# Sequence changes at a nanobody interface with a phage tail assembly protein

## The surface and the starting design

The nanobody covers a largely helical face of its target, a phage tail assembly protein from Phyllobacteriaceae. The middle of this face is greasy, its rim carries charged side chains, and a loop runs along one side. The target sequence shown may be a single domain of the protein.

Target sequence: MRFDLRSPINRDDIHINTVVLRKPTLADRIALAKGFAGIEPTEDAKQGREMAVAMVARLCDLPPAAVRSMAIGDFRLITEAAIAALEGGNSNA

Starting nanobody sequence: QVQLQESGGGLVQAGGSLRLSCAVSGITKGILLQYWYRQAPGKQRELVAIILPGGITAYADSAKGRFTISRDNTKNTVYLQMDNLKPEDTAVYYCNANTAFGSYWGQGTQVTVSS

Predicted structure:
Amino acid sequence: MRFDLRSPINRDDIHINTVVLRKPTLADRIALAKGFAGIEPTEDAKQGREMAVAMVARLCDLPPAAVRSMAIGDFRLITEAAIAALEGGNSNA
Amino acid sequence: QVQLQESGGGLVQAGGSLRLSCAVSGITKGILLQYWYRQAPGKQRELVAIILPGGITAYADSAKGRFTISRDNTKNTVYLQMDNLKPEDTAVYYCNANTAFGSYWGQGTQVTVSS
Repeated sequence: MRFDLRSPINRDDIHINTVVLRKPTLADRIALAKGFAGIEPTEDAKQGREMAVAMVARLCDLPPAAVRSMAIGDFRLITEAAIAALEGGNSNA
Repeated sequence: QVQLQESGGGLVQAGGSLRLSCAVSGITKGILLQYWYRQAPGKQRELVAIILPGGITAYADSAKGRFTISRDNTKNTVYLQMDNLKPEDTAVYYCNANTAFGSYWGQGTQVTVSS
């Protein structure tokens, strides 16, 4: 799934206009599950945000720093698509 | 407006079962983590169970083997099936949902297990 960023990522050594969200593999699911096993539950949004950064970075093949640089609207849209892709690995809803 | 509403609490005898529900409204996308917590009188709130995207779950030691967290995405609802209940399970049970931008709590539902 392809996303043209409304606000391109421009960092000193990174310039990104387009992000491609891959279909999750078994290896992706295992890696994400393993990373989340080490996350302590919190009462604020920090844990959800770090989970979202990890998912987007892995499934879009981006550095986490680039993901943290996304404009909030682009990040929200791509995060929602990543969640749906992970859910789609199960049976039909 | 995001709202979480717990239901299914009540009074039950030891060895019994209850199923708690947590219905989420005001948002249907972007939920990353959903939890069940509980708080007994005079105690700190404790994690009971967690569910992640793709159906990955984890449990506190006190809940393992007796409690099951699950999610129905078509109803935007999370469940906690509680079997073989004990008096020490008596608490107010809370659900929580995390997005990348917010943490949202329900008001809780009372579970009372009599001996």

Residues are numbered sequentially along each chain. On the target, L32, A33, M51, A52, M55, I72, F75, I83 and L86 supply most of the greasy surface. R29, R76, E80 and E87 add charge, and the loop from F36 to A45 includes P41, E43 and D44.

In the starting design, binder residues L32, L33, L52 and P53 cover the helices around M51. A100 and F101 of CDR3 sit against F75, while K29 lies along E80. R45 and S103 engage E43, the first through a salt bridge.

All structures here are modelled, and each effect is inferred by comparing how a structure prediction model rates the interfaces; nothing is measured, and whether any of these designs really binds is unknown. Each round tests its substitutions on the parent sequence, meaning the best design so far.

## A100Q

The first round replaces a small CDR3 residue, A100, with glutamine. In the parent sequence, A100 rests against target F75.

With A100Q in place, predicted binding to the target is weaker than for the parent sequence, so A100 stays. Q100 leaves F75 and touches T79 instead, and the whole pose shifts. L33 loses Q47, while L52 and P53 both lose M51. A longer, polar side chain probably suits this greasy spot less well than a compact methyl group.

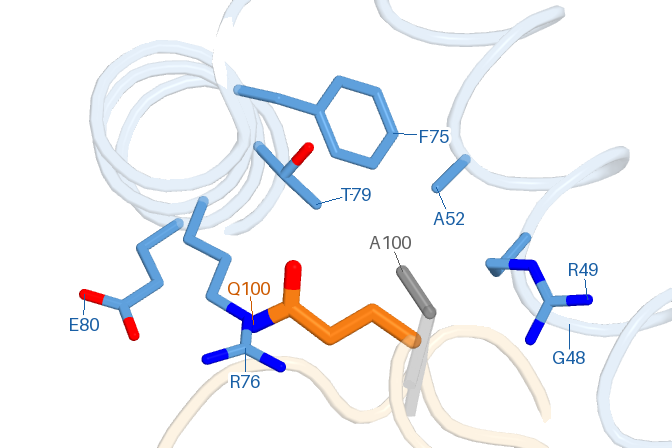
Close-up of A100Q near target residues F75, R76, T79 and E80, with the old side chain in gray, the new one in orange and the target's residues in blue. Dashes in these pictures mark polar contacts in a single prediction; only those that persist from model to model count as bonds in the text.

## Y35E

This round turns to CDR1, where Y35 lies against P41 in the target's loop. The substitution exchanges its aromatic ring for a negatively charged side chain.

The Y35E variant is likely a looser binder than the parent sequence, by prediction, and Y35 is kept. The model does not settle on a trustworthy placement, so no new contacts can be read. The charge is the likelier problem, since a carboxylate gains little from lying against proline.

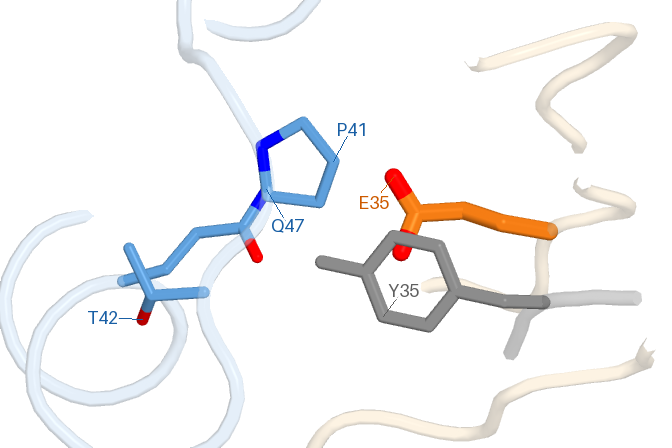
Close-up of Y35E with target residues P41, T42 and Q47.

## S103A

S103 in CDR3 uses its side chain to hydrogen-bond to the backbone of target E43, and it also lies against D44. Alanine removes the hydroxyl group and keeps the small size.

With S103A, modelled binding holds steady, and the parent sequence is unchanged. A103 still touches D44, but the hydrogen bond to E43 is gone. That bond therefore seems to contribute little to the predicted affinity.

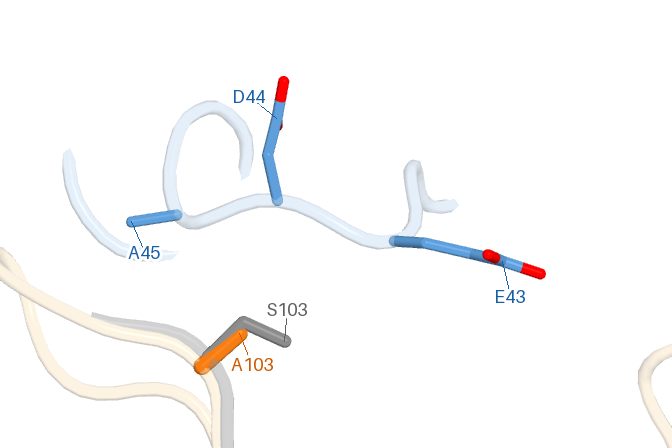
Close-up of S103A with target residues E43, D44 and A45.

## G54R

G54 sits in CDR2, where its backbone hydrogen-bonds to target E87. The substitution puts a long, positively charged side chain where there was none.

Applied to this binder, G54R is predicted to be strongly detrimental to binding the target, and G54 remains. The modelled pose is too uncertain to list contacts. A bulky charged group may simply be hard to place here, with the target's own R29 nearby, but this round cannot separate size from charge.

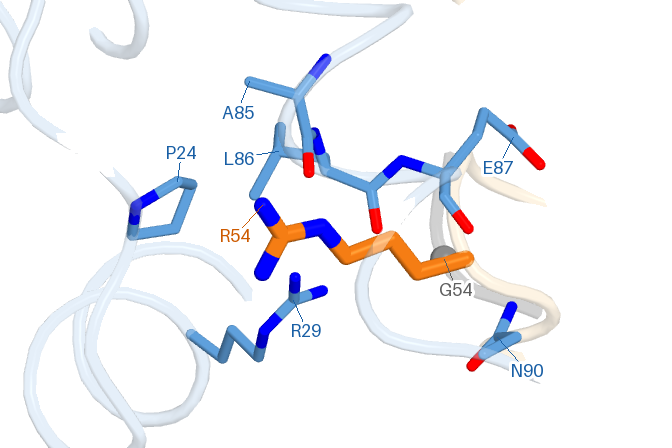
Close-up of G54R, laid onto the earlier design's pose, with target residues R29, L86 and E87.

## I56F

I56, also in CDR2, lies against target A33. Phenylalanine keeps the greasy character and adds an aromatic ring.

In the event of I56F, affinity for the target will probably stay put, and the substitution is not carried forward. F56 covers both R29 and A33. Elsewhere, L33 loses Q47, P53 loses M51, and the hydrogen bond between N73 and E87 disappears. The extra surface at position 56 may be offset by these losses.

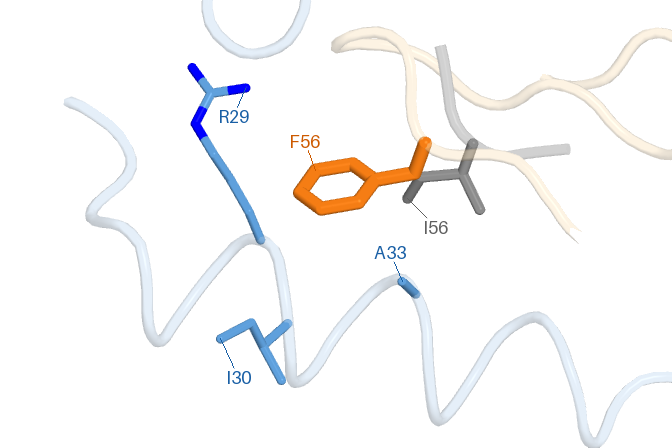
Close-up of I56F with target residues R29, I30 and A33.

## L32V

L32 of CDR1 reaches into the middle of the target's greasy surface, touching G48, M51, A52, M55 and I83. Valine is shorter by one carbon and branches closer to the backbone.

With L32V in place, predicted binding to the target is stronger than for the parent sequence, and V32 is carried forward. V32 keeps every one of those contacts except I83. L33 and N98 now touch G48, while Y35 loses P41 and P53 loses M51. The smaller side chain may let its neighbors settle more closely around G48.

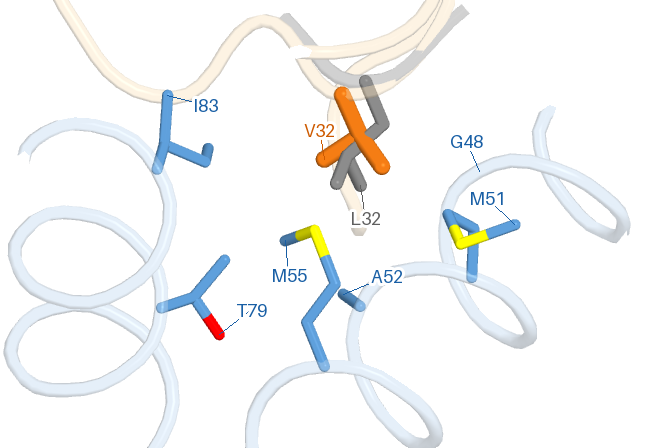
Close-up of L32V with target residues G48, M51, A52, M55 and I83.

## I56S

Position 56 returns, now in the V32 background, with I56 still lying against A33. Serine is both smaller and polar.

The I56S variant is likely a binder on par with the parent sequence, by prediction, and I56 stays. S56 only grazes A33, L33 loses G48, and P53 loses I83. The greasy contact from I56 apparently carries little weight in the model.

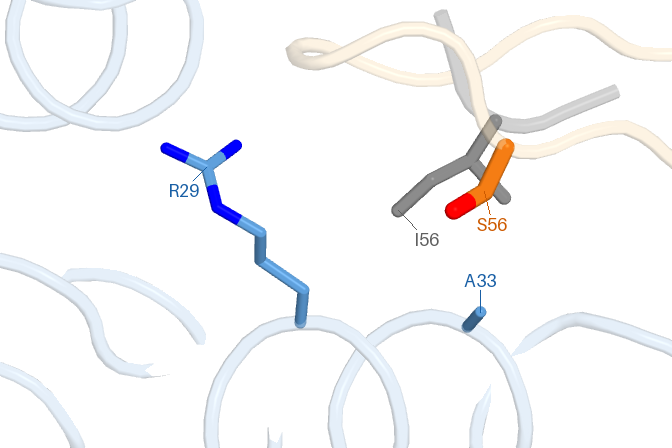
Close-up of I56S with target residues R29 and A33.

## G30W/T99Y

Two substitutions arrive together, each placing a large aromatic residue in a loop. G30 of CDR1 lies at the edge of E80 and I83, and T99 of CDR3 makes slight contact with A45, G48 and R49.

With G30W/T99Y, modelled binding weakens greatly, and neither change is kept. W30 lies against E80, whereas Y99 gains nothing over T99. Y35 regains P41, but L33 and N98 lose G48, and A100 loses F75. Bulk in these loops may push neighbors out of place, though this round cannot say which residue does the harm.

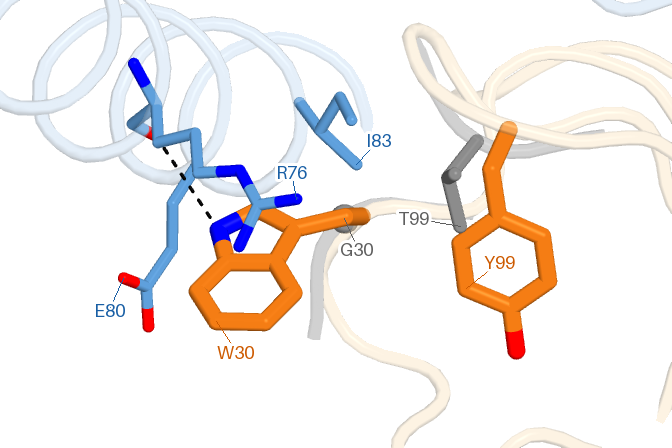
Close-up of G30W/T99Y with target residues R76, E80 and I83.

## I56F in the V32 background

The phenylalanine tried earlier is tested again, now alongside V32. I56 still contacts A33 alone.

Applied to this binder, I56F is predicted to be neutral for binding the target, and the parent sequence stands. As before, F56 reaches R29 as well as A33, this time while L33 loses G48. The added ring again appears to bring no net gain.

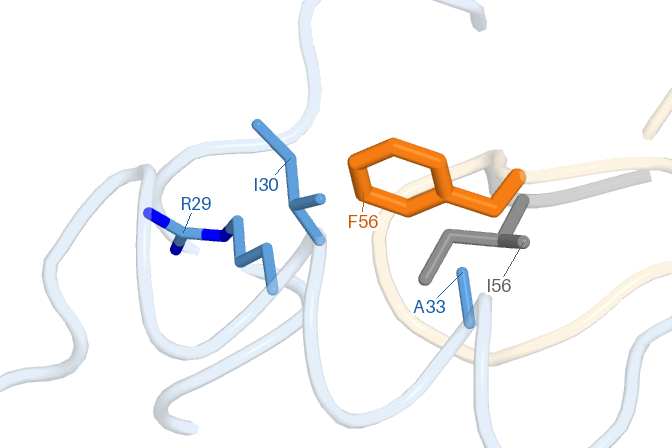
Close-up of I56F in the V32 background with target residues R29, I30 and A33.

## G102D

G102 is a CDR3 glycine that only brushes target A45. Aspartate gives it a side chain and a negative charge.

In the event of G102D, affinity for the target will probably increase, and D102 joins V32 in the parent sequence. Yet D102 brushes A45 just as G102 did, and no other contact changes. The contacts do not explain this gain.

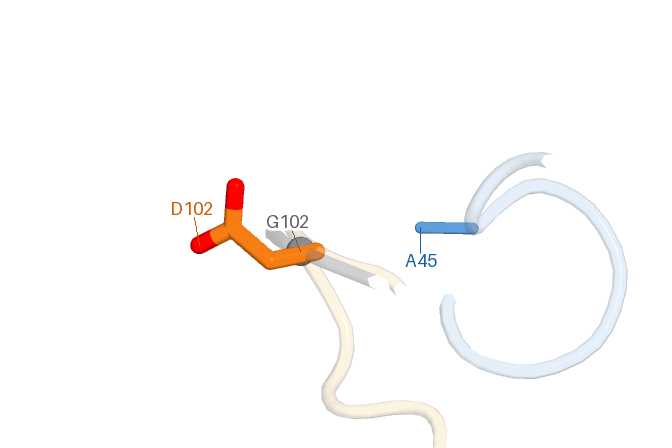
Close-up of G102D with target residue A45.

## K29P/V32L

This round pairs a new residue at position 29 with a return to leucine at position 32. K29 lies along E80 and forms a salt bridge with it, and V32 now rests mainly on M51.

With K29P/V32L in place, predicted binding to the target is far weaker than for the parent sequence, so K29 and V32 both stay. L32 touches G48, M51, A52, M55, T79 and I83, but P29 hardly meets E80, and A100 loses F75. Losing the lysine's charge opposite E80 is a plausible cause, although the two changes are not separated.

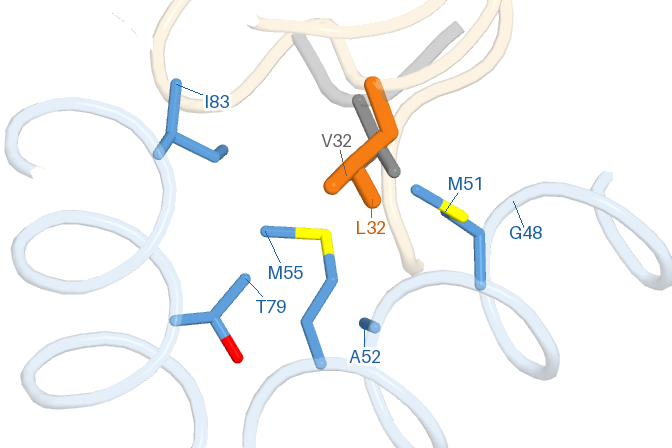
Close-up of V32L, from the K29P/V32L round, with target residues G48, M51, A52, M55, T79 and I83.

## K29R

Here K29 alone changes, with its contact and salt bridge to E80 as the starting point. Arginine is larger but keeps the positive charge.

The K29R variant is likely a binder on par with the parent sequence, by prediction, and K29 remains. R29 makes the same contact and the same salt bridge. A positive charge opposite E80 seems to matter more than which residue carries it.

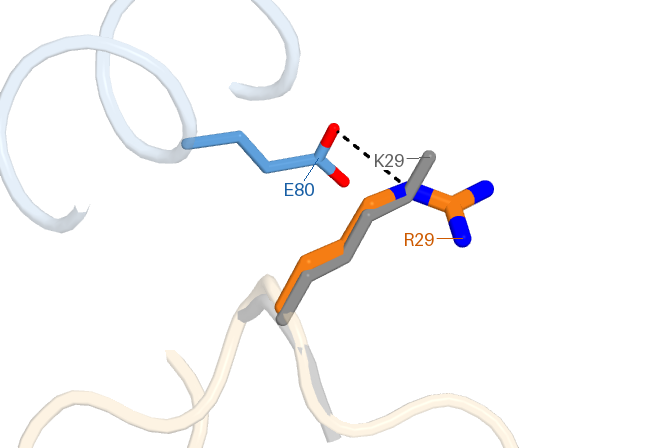
Close-up of K29R with target residue E80.

## G30K

Next door, G30 still only skims E80 and I83. Lysine would set a second positive charge beside K29.

With G30K, modelled binding weakens, and G30 is retained. K30 lies against E80 and I83, but K29 loses both its contact and its salt bridge with E80 and ends up near the like charge of R76. The salt bridge between R71 and E87 also breaks. K30 probably takes K29's place at E80 without making up for it.

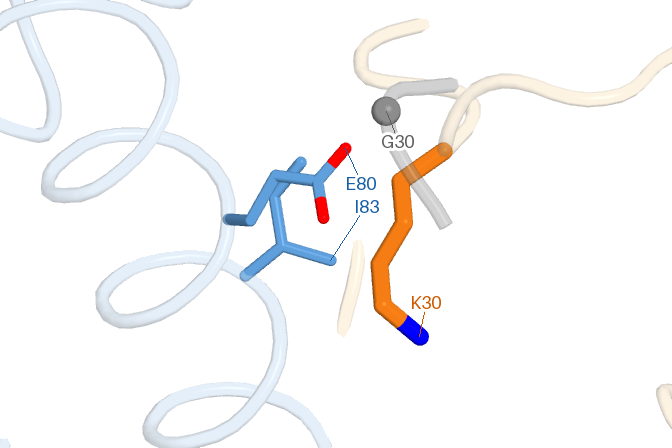
Close-up of G30K with target residues E80 and I83.

## G30A

The same glycine now becomes alanine, the smallest step up in size.

Applied to this binder, G30A is predicted to be detrimental to binding the target, and the glycine stays. A30 touches E80 and V32 gains G48, but K29 again loses its contact and salt bridge with E80. Even one methyl group here may crowd K29 away from its partner.

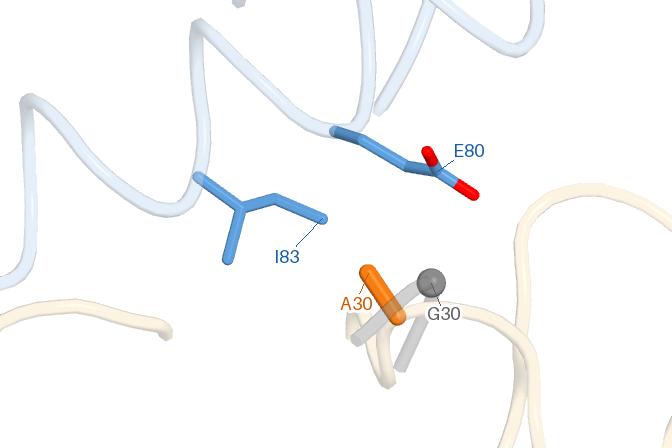
Close-up of G30A with target residues E80 and I83.

## A58K

A58, at the far end of CDR2, has no steady contact with the target. Lysine offers a long, flexible side chain with a positive charge at its tip.

In the event of A58K, affinity for the target will probably increase, and K58 is carried forward. Its side chain hydrogen-bonds to the backbone of A33 and F36 and lies along F36 and I39. In exchange, K29 loses its salt bridge with E80, P53 loses I83, and N98 loses G48. The new contacts likely outweigh those losses, since the position was idle before.

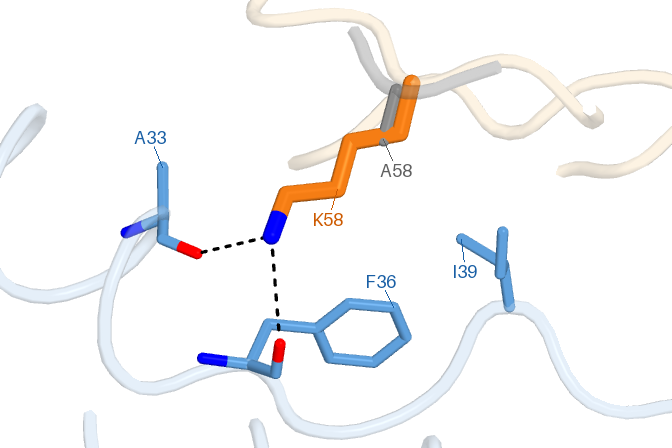
Close-up of A58K with target residues A33, F36 and I39.

## F101L

F101 of CDR3 sits among target residues I72, F75 and R76. Leucine stays greasy but gives up the aromatic ring.

With F101L in place, predicted binding to the target is weaker than for the parent sequence, so F101 stays. L101 makes only slight contact with A45, I72 and R76 and no longer meets F75. The salt bridge between R45 and E43 is lost too. The smaller side chain probably leaves this part of the surface poorly covered.

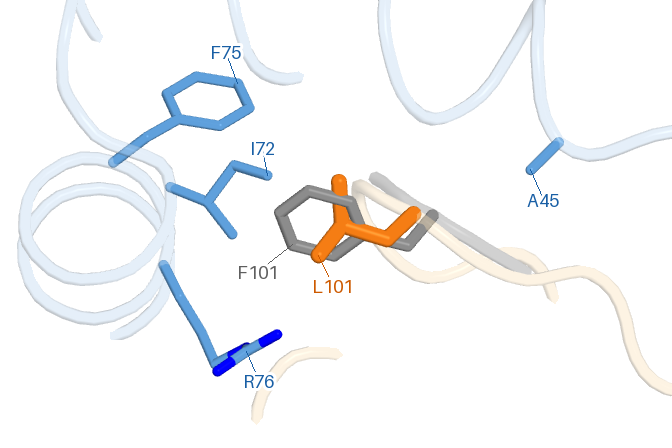
Close-up of F101L with target residues A45, I72, F75 and R76.

## Y35N

In the current parent sequence, Y35 hydrogen-bonds to target Q47. Asparagine is polar like tyrosine, but much smaller and without a ring.

The Y35N variant is likely a binder on par with the parent sequence, by prediction, and Y35 is kept. N35 merely grazes Q47, and L33 loses F36 and M51. V32 gains A52 and L47 gains P41, which may balance the account.

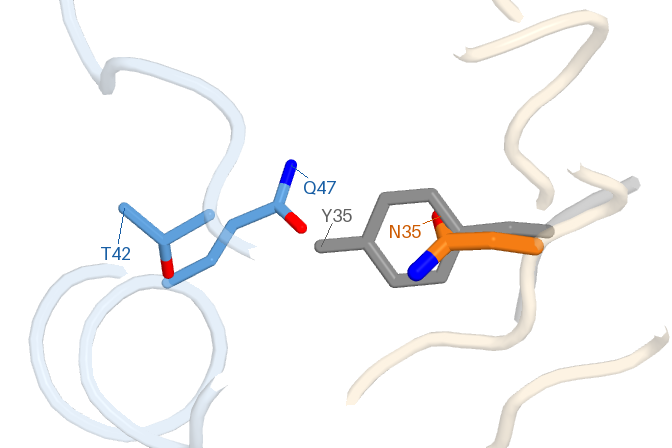
Close-up of Y35N with target residues T42 and Q47.

## Y35P

The same tyrosine, with the same hydrogen bond to Q47, is now replaced by proline, which is compact and rigid.

With Y35P, modelled binding holds steady, and the parent sequence is again unchanged. P35 barely reaches Q47, and L33 loses F36, while L47 moves from I39 to P41 and P53 gains I83. The hydrogen bond to Q47 therefore looks dispensable.

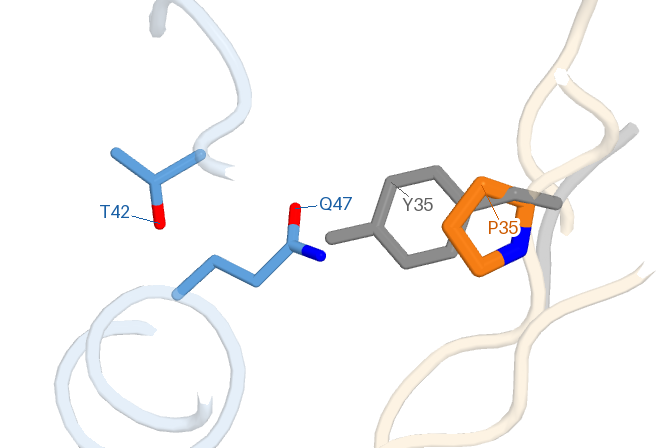
Close-up of Y35P with target residues T42 and Q47.

## G54M/I56S

Two CDR2 positions change at once. The backbone of G54 hydrogen-bonds to E87, and I56 lies against R29 and A33. Methionine brings a long, uncharged side chain to position 54, and serine shrinks position 56.

Applied to this binder, G54M/I56S is predicted to be beneficial for binding the target, and both changes are carried forward. M54 covers R29, L32 and L86, while S56 only brushes A33. The hydrogen bonds to E87 from G54 and N73 are lost, as is the salt bridge from R71. The greasy cover from M54 may repay these losses, but the pair is not separated here.

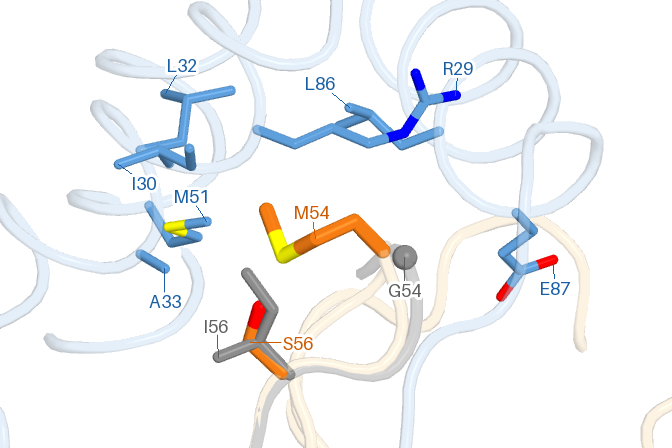
Close-up of G54M/I56S with target residues R29, L32, A33, L86 and E87.

## The final design

The best design carries L32V, G54M, I56S, A58K and G102D, and it is predicted to bind far more strongly than the starting sequence.

Final nanobody sequence: QVQLQESGGGLVQAGGSLRLSCAVSGITKGIVLQYWYRQAPGKQRELVAIILPMGSTKYADSAKGRFTISRDNTKNTVYLQMDNLKPEDTAVYYCNANTAFDSYWGQGTQVTVSS

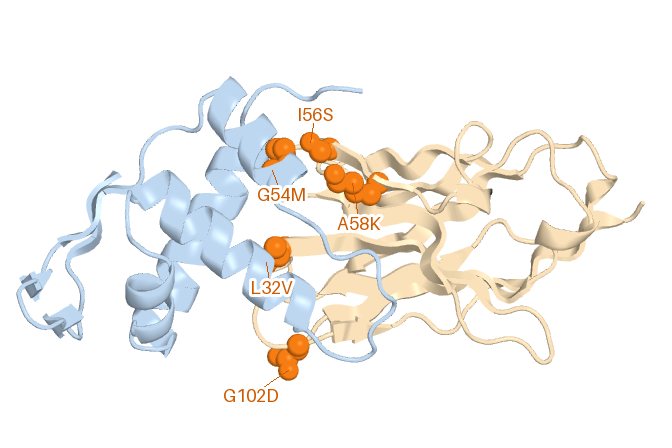
The whole final complex, with the target in pale blue, the binder in pale orange and the side chains that differ from the start as orange spheres.

## What this target wants from a binder

The predictions favor greasy side chains of well-chosen size over the target's helices. At position 32, valine does better than leucine in the one direct comparison, even though leucine touches more of the surface. Position 101 favors phenylalanine against I72, F75 and R76, and position 100 favors a small alanine beside F75 over glutamine.

Around the rim, the chemistry is more selective. Position 29 accepts lysine or arginine near E80; proline appears only in a failed pair, so its own effect is uncertain. Position 30 favors glycine, as alanine and lysine both weaken predicted binding, and tryptophan fails alongside T99Y. Position 58 rewards a lysine that can reach the backbone of A33 and F36. At position 54, arginine is best avoided, while methionine looks promising but was tested only together with I56S.

Other positions are forgiving. Isoleucine, phenylalanine and serine perform alike at position 56 when changed alone, and S103 can lose its hydroxyl group. Position 35 tolerates tyrosine, asparagine or proline, but not the negative charge of glutamate. Aspartate at position 102 is favored for reasons the contacts do not reveal. Overall, the predictions favor filling idle positions with useful reach and keeping bulk away from position 30, and they warn against judging a substitution by its number of contacts alone.